# Side-chain substitutions in a minibinder against Peroxisomal protein 2

The starting design is an 89-residue minibinder with two helices, and the modelling finds no reliable position for it on its target, Peroxisomal protein 2 of Schizosaccharomyces pombe. All structures and binding outcomes here are predictions drawn from modelled interfaces, not measurements.

Target sequence: MTHNTMLQRFNGLLEPTHLYIVSVVAYSACNRPDKISGIAKEAMEHVGPSIYPKLREALVKSSPLVGFPRTINSLREMTTNIPPPFPDEFARAADADIDTGKRGKIYFEKTYGKVTQRVLRSMQSSSLDLANIALDYAYGKVLSFNEVVSPLETSLMIIAALVPQDVNPQLRGHLKGALNHGATKEQVMSARNIALEISKECGIQFKGDIETL

Starting design: GYLTPAQQQEVKDLSQELASLEAQAWAVEDKIDPIAYEIKDLAAEGTGAAKIRIAELNVEKAPLDVEVGGLDAKVDVVQDKIIAVNASA

Predicted structure:
């Protein structure tokens, strides 16, 4: 018997919701939008329709990491092949009433903990603008919004986005940051290993060993 | 305005020093992280034996914490020098 489902293929590594989040984002990061609808259909069958907005938000949240072109194509595959069970909404509509820059800074600090200033200053040494865009946009507007995809789920999504890109310095920080957001060591390693297997399936060539806990 | 050739060389030298200090800080973190994670796991156990092992691990970790703190202080100094050169243009 072949492994036809993500649940069969990665049996017991993550709970189903986390598995499906990691899977759609890893395939998106590999530029395989053609894989997204099959995974989303499986997810709705096993978890129910409530997972659809989680998968959509996970892909949206991945956009600062994966890039907009791959994210757009992945979202299009999902929405054109699977009718959304709920109306789409501006999930972040209430953000107009809060200081998202402050929310992002707090999230960044929780992710990196004691090495926060080193990570920030490293970005600043290359580009002051990039450091500000990372804090204000990537963390402030995107990653620190956790009403649909939780901080733990966001950390697993980030790992899935980064593994295919072969970016060990950033991956190292987020493997450890996932622990700070409540992931267990087992959840972190499972997300990393699933994304690595998906990357290999998709033909991603790595320069060396992929970072681990 | 433009940085002078002397200022450009100074920023280049400082940027290389910064990268070296950051690499050294990350190498020390590679030694700290497994100790810190073991301490976290032992704290969750909460046994008397775990508390004794935590104390031993904190003794081992302390000089590494000092070393990385010193490296981060040097990183701060180098970054401030780069800012000052750029501000003088």
């Amino acid at each position: 018997m072949t492994h036809n489902t993500m649940l069969q293929r990665f049996n017991g590594l993550l709970e189903p919701t986390h598995l499906y989040i990691v899977s759609v984002v890893a395939y998106s990061a590999c530029n395989r939008p053609d894989k997204i609808s099959g995974i989303a259909k499986e997810a709705m069958e096993h978890v129910g329709p409530s997972i659809y907005p989680k998968l959509r938000e996970a892909l949206v949240k991945s956009s600062p990491l994966v890039g907009f072109p791959r994210t757009i194509n992945s979202l299009r595959e999902m929405t054109t092949n699977i009718p959304p069970p709920f109306p789409d909404e501006f999930a972040r509509a209430a953000d107009a009433d809060i200081d998202t820059g402050k929310r992002g800074k707090i999230y960044f600090e929780k992710t990196y903990g004691k090495v926060t200033q080193r990570v920030l200053r490293s970005m600043q040494s290359s580009s002051l603008d990039l450091a500000n865009i990372a804090l204000d946009y990537a963390y402030g507007k995107v990653l620190s919004f956790n009403e649909v995809v939780s901080p733990l789920e966001t950390s697993l999504m980030i790992i899935a986005a980064l593994v295919p890109q072969d970016v060990n310095p950033q991956l190292r920080g987020h493997l450890k940051g996932a622990l700070n957001h409540g992931a267990t060591k087992e959840q972190v390693m499972s997300a990393r290993n699933i994304a690595l297997e998906i990357s290999k399936e998709c033909g991603i060539q790595f320069k060396g060993d992929i970072e681990t806990l | 305005g433009y940085l002078t050739p002397a200022q450009q060389q100074e920023v280049k030298d400082l940027s290389q020093e910064l990268a070296s200090l950051e690499a050294q800080a990350w190498a020390v973190e590679d030694k700290i992280d497994p100790i810190a994670y073991e301490i976290k796991d032992l704290a969750a156990e909460g046994t008397g034996a775990a508390k004794i092992r935590i104390a031993e691990l904190n003794v081992e970790k302390a000089p590494l914490d000092v070393e990385v703190g010193g490296l981060d202080a040097k990183v701060d100094v180098v970054q401030d020098k780069i800012i000052a050169v750029n501000a003088s243009a």

Each variant is made from, and compared with, the best design so far, called the template. Substitutions are always in the binder.

## 1. Tyr37→Met and Asp41→Thr

With Tyr37→Met and Asp41→Thr, predicted affinity falls. The first helix loses an aromatic ring and a negative charge, but neither design can be placed confidently, so contacts cannot explain the result.

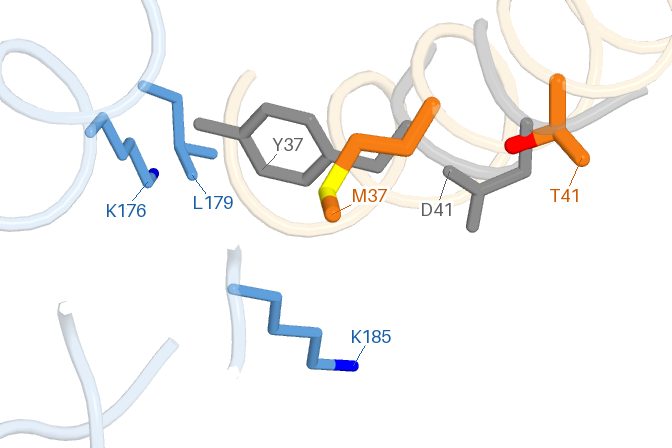
Tyr37→Met and Asp41→Thr with target Lys176, Leu179 and Lys185; close-ups show old side chains in gray, new ones in orange and target residues in blue. In every panel, a dashed line is a polar contact in that particular model; the text counts only contacts that most of the models share.

## 2. Glu29→Asp, Asp33→His and Asp76→Gln

Combining Glu29→Asp and Asp33→His in the first helix with Asp76→Gln in the second gives a poorer predicted binder. One acid is shortened and two are removed. The pose remains uncertain, leaving no contacts to interpret, and the starting design stays the template.

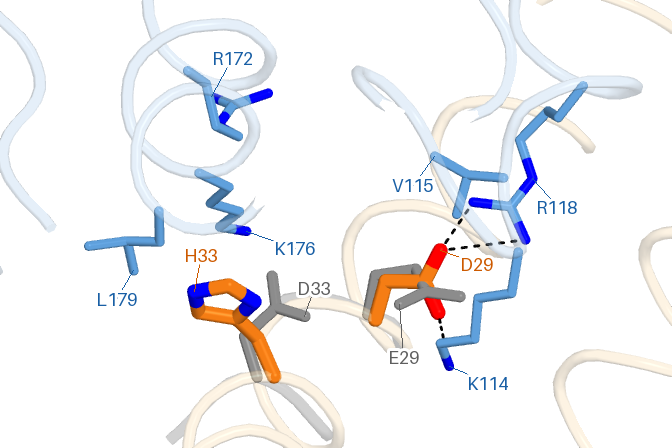
Glu29→Asp and Asp33→His with target Lys114, Arg118, Arg172 and Lys176.

## 3. Leu18→Phe and Glu29→Asp

The variant carrying Leu18→Phe and Glu29→Asp, both in the first helix, comes out ahead in the prediction and becomes the template. A defined pose appears: Phe18 rests against target Arg121, Ser122 and Ser125, while Asp29 forms salt bridges with target Lys114 and Arg118. A broad ring suits an arginine's long side chain, and an acid complements the basic surface, although neither substitution can be credited alone.

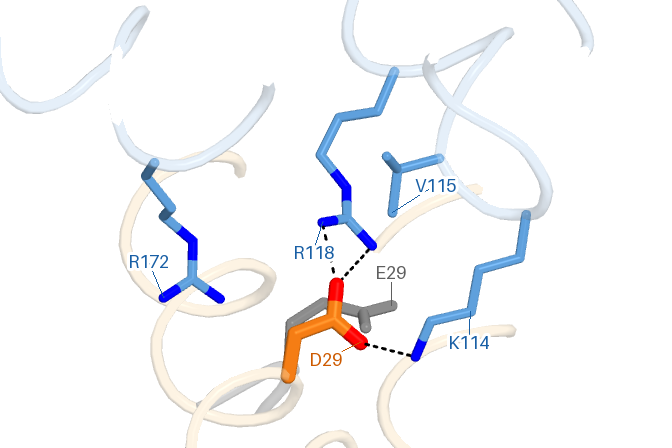
Glu29→Asp with target Lys114, Val115, Arg118 and Arg172.

## 4. Gln79→Phe

Computed binding goes up slightly with Gln79→Phe, in the second helix, and the substitution is kept. Like the glutamine, the phenylalanine lies against target Arg121, Gln124 and Ser125, but it offers more nonpolar surface. Binder Asp80 loses its salt bridge to Arg121, which may offset part of the benefit.

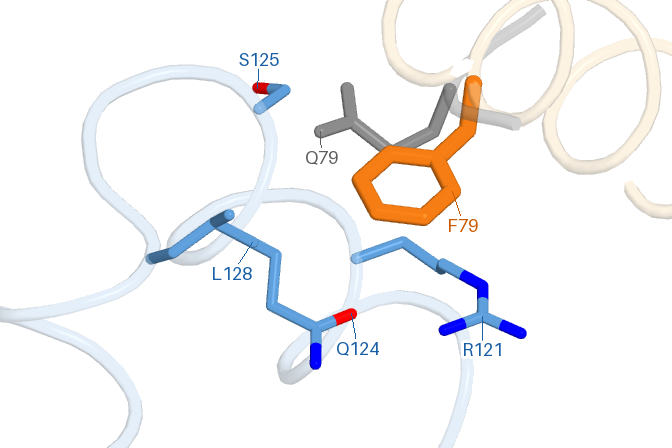
Gln79→Phe with target Arg121, Gln124, Ser125 and Leu128.

## 5. Glu22→Val, Trp26→Asp and Ile83→Met

Together, Glu22→Val, Trp26→Asp and Ile83→Met raise predicted affinity, and all three enter the template. In the first helix, Trp26 covers target Val115, Arg118, Val119 and Arg172. Asp26 trades much of that packing for salt bridges with Arg118 and Arg172, retaining a backbone hydrogen bond to the latter. Val22 stays against Arg118 but lacks the glutamate's hydrogen bond to target Ser122. In the second helix, Met83 only grazes target Leu128, which isoleucine contacts more fully.

Elsewhere, binder Asp30 gains a salt bridge to target Lys176, and binder Asp76 a hydrogen bond to target Gln117. Better charge pairing is a plausible explanation, though no substitution is isolated.

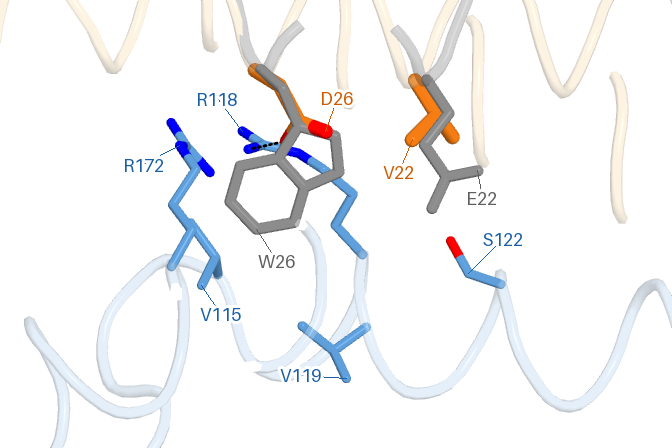
Trp26→Asp and Glu22→Val with target Val115, Arg118, Val119, Ser122 and Arg172.

## 6. Tyr2→Glu and Met83→Ile

The pair Tyr2→Glu and Met83→Ile ranks worse and is not retained. Position 2, in a loop, has no lasting contact with the target in either form, and both side chains at position 83 merely brush target Leu128. The contacts do not account for the decline.

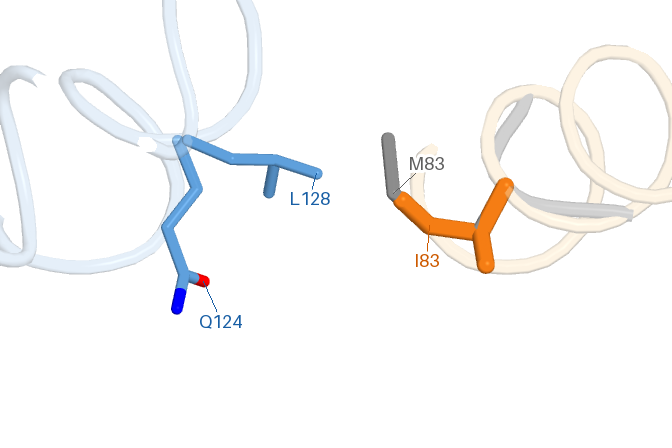
Met83→Ile with target Gln124 and Leu128.

## 7. Asp26→Asn, Asp72→Glu and Asp76→Glu

Predicted affinity is essentially unchanged by Asp26→Asn, Asp72→Glu and Asp76→Glu, so the template stands. Neutral Asn26 gives up the salt bridges to target Arg118 and Arg172, although it hydrogen-bonds to Arg118 and keeps the backbone bond to Arg172. In the second helix, Glu72 and Glu76 preserve their salt bridges to target Arg118 and Arg121 and add packing against Arg118 and Gln117, respectively.

Meanwhile, target Lys114 loses its pairing with binder Asp29 and Asp33 and lies near the like charge of binder Lys61. The added packing and poorer electrostatics may cancel.

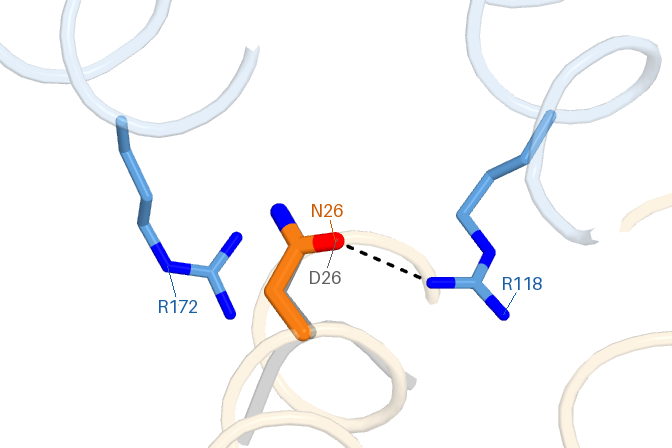
Asp26→Asn with target Arg118 and Arg172.

## 8. Tyr37→Val, Asp76→Ser and Phe79→Tyr

With Tyr37→Val, Asp76→Ser and Phe79→Tyr, computed binding goes down sharply. Ser76 scarcely reaches target Arg121, losing the aspartate's salt bridge there and its hydrogen bond to target Gln117. Val37 contacts target Lys185 instead of Leu179. A new hydrogen bond from Tyr79 to target Gln124 and a salt bridge from binder Asp41 to Lys185 apparently fail to compensate. The losses at positions 37 and 76 may both contribute, and the template is unchanged.

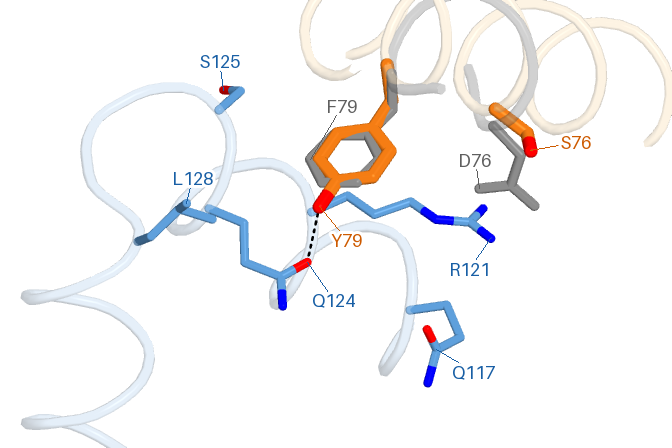
Phe79→Tyr and Asp76→Ser with target Gln117, Arg121, Gln124 and Ser125.

## 9. Phe18→Asn, Ile32→Asp and Asp76→Tyr

The combination of Phe18→Asn, Ile32→Asp and Asp76→Tyr comes out far behind in the prediction and is set aside. Asn18 loses the ring's contact with target Arg121 and only skims Ser122 and Ser125. Tyr76 leans on target Gln117 and Arg121 without the aspartate's polar bonds. In the first helix, Asp32 turns a marginal contact with target Lys114 into a salt bridge, but the weakened interactions around Arg121 probably outweigh it.

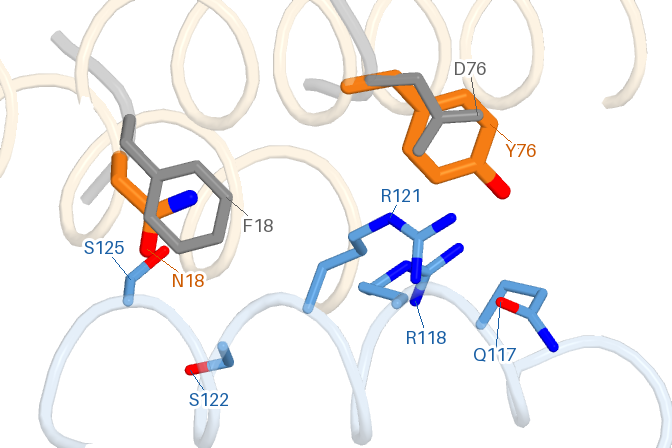
Asp76→Tyr and Phe18→Asn with target Gln117, Arg121, Ser122 and Ser125.

## 10. Asp26→Asn, Tyr37→Ser and Asp76→Glu

A poorer predicted binder results from Asp26→Asn, Tyr37→Ser and Asp76→Glu, and the template holds. Asn26 again forfeits the salt bridges to target Arg118 and Arg172, and binder Asp30 loses its pairing with target Lys176. Ser37 exchanges packing against target Leu179 for a hydrogen bond to Lys185, while Glu76 stays paired with target Arg121. Variant 7 shares Asn26 and Glu76 without a net penalty, which points toward Ser37, although that variant also carries Glu72.

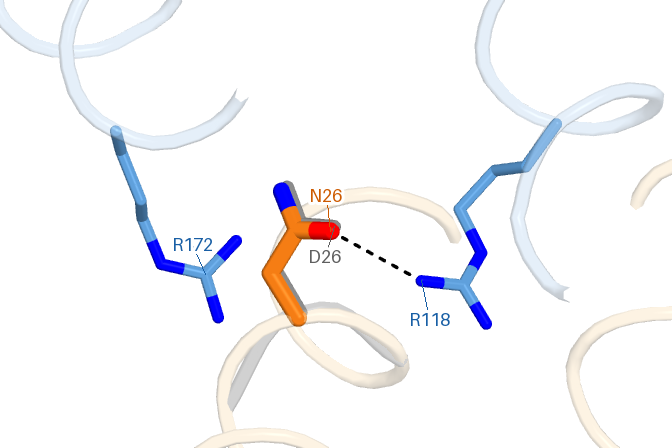
Asp26→Asn beside target Arg118 and Arg172.

## 11. Phe18→Asp and Asp26→Tyr

Introducing Phe18→Asp and Asp26→Tyr lowers predicted affinity slightly, and neither is kept. Asp18 replaces the ring's packing with a hydrogen bond to target Ser125. Tyr26 lies along target Arg118 and Arg172 but cannot form salt bridges. Its ring may soften the loss, as may new contacts from binder Asp41 to target Lys185 and binder Met83 to target Leu128. The small decline suggests that neither Phe18 nor Asp26 is indispensable.

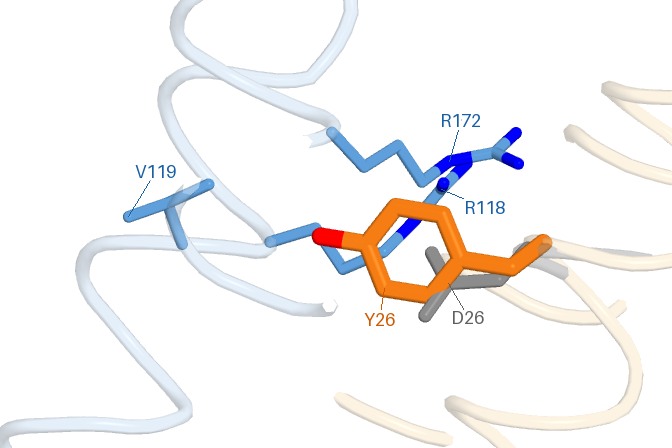
Asp26→Tyr with target Arg118, Val119 and Arg172.

## 12. Val22→Asp, Asp29→His and Asp80→Ala

The variant with Val22→Asp, Asp29→His and Asp80→Ala ranks far worse and is discarded. It no longer has a dependable pose. In the template, Val22 sits against target Arg118 and Asp29 pairs with target Lys114 and Arg118, whereas Asp80 has no persistent partner. The first-helix substitutions are therefore the likelier causes, though their effects cannot be separated.

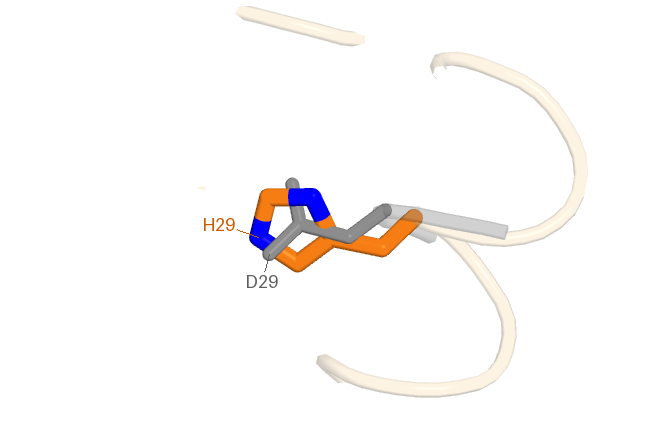
Asp29→His, with the old binder laid onto the new pose and no target residue close enough to draw.

## 13. Tyr37→Ser

On its own, Tyr37→Ser sends computed binding down, so the tyrosine stays. The serine hydrogen-bonds to target Lys185, which also gains a salt bridge from binder Asp41. However, the ring's contact with target Leu179 disappears, as does the hydrogen bond between binder Asp76 and target Gln117. Covering the nonpolar leucine seems worth more than the new polar contacts, which must compete with water.

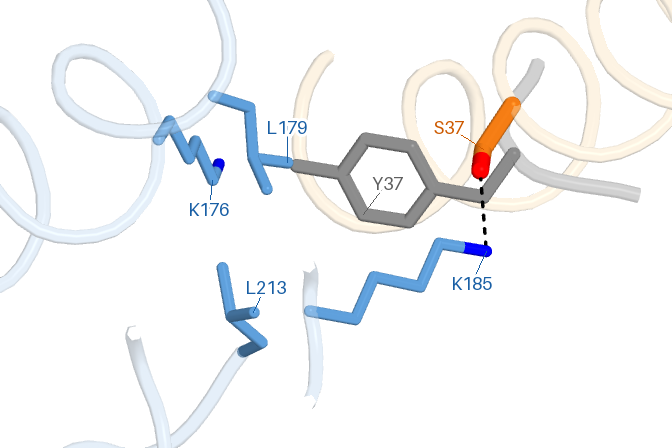
Tyr37→Ser with target Lys176, Leu179, Lys185 and Leu213.

## 14. Ala25→Gln and Asp76→Glu

Predicted affinity falls steeply with Ala25→Gln and Asp76→Glu, leaving the template in place. The binder's placement again becomes uncertain. In the template, Ala25 of the first helix fits against target Arg118, and Asp76 bonds to target Gln117 and Arg121. Because variants 7 and 10 keep a defined pose with Glu76, suspicion falls on Gln25, whose longer side chain may crowd Arg118.

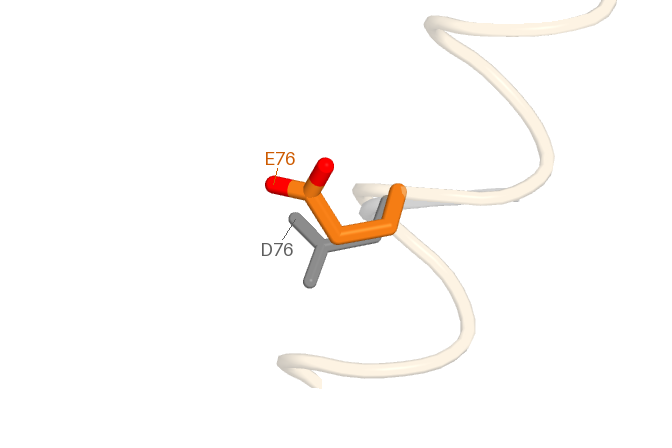
Asp76→Glu, with the old binder superimposed on the new pose and no target residue near enough to show.

## 15. Asp76→Glu

Asp76→Glu alone gives a slightly better predicted binder and is carried forward. The glutamate keeps the salt bridge to target Arg121 and adds packing against it, while giving up the hydrogen bond to target Gln117. Its extra methylene probably improves the fit, and the result strengthens the case against Gln25 in variant 14.

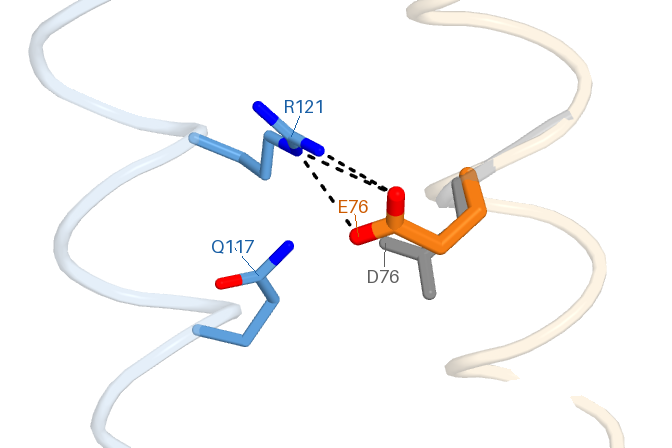
Asp76→Glu with target Gln117 and Arg121.

## The final design and what the predictions favor

Variant 15 is the best overall and ranks far better than the starting design, with a moderately confident predicted interface. It carries Leu18→Phe, Glu22→Val, Trp26→Asp, Glu29→Asp, Asp76→Glu, Gln79→Phe and Ile83→Met.

Final design: GYLTPAQQQEVKDLSQEFASLVAQADAVDDKIDPIAYEIKDLAAEGTGAAKIRIAELNVEKAPLDVEVGGLDAKVEVVFDKIMAVNASA

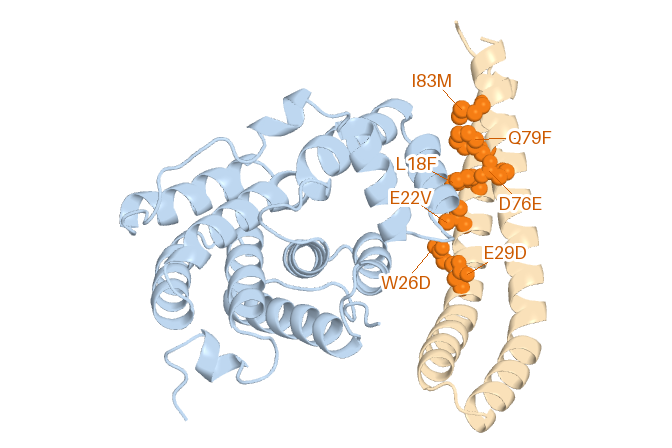
The final complex, with the target in pale blue, the binder in pale orange and side chains that differ from the start as orange spheres.

The predictions favor acidic side chains facing this basic, largely helical site. On the binder's first helix, Asp26, Asp29, Asp30 and Asp33 form a network with target Lys114, Arg118, Arg172 and Lys176. On the second, Asp72 pairs with target Arg118 and Glu76 with target Arg121, where glutamate has a slight edge over aspartate. Nonpolar packing frames these charges: binder Phe18 and Phe79 lie against target Arg121 and Ser125, binder Tyr37 covers target Leu179 and Lys185, and the binder's compact Val22 and Ala25 sit against Arg118.

The clearest change to avoid is replacing the ring at position 37 with a small polar side chain. Less certainly, because the evidence comes from combined substitutions, the predictions disfavor removing the acid at 29 or 76, enlarging Ala25 or placing an acid at 22. An added hydrogen bond or salt bridge does not guarantee higher predicted affinity when packing or charge pairing is lost elsewhere.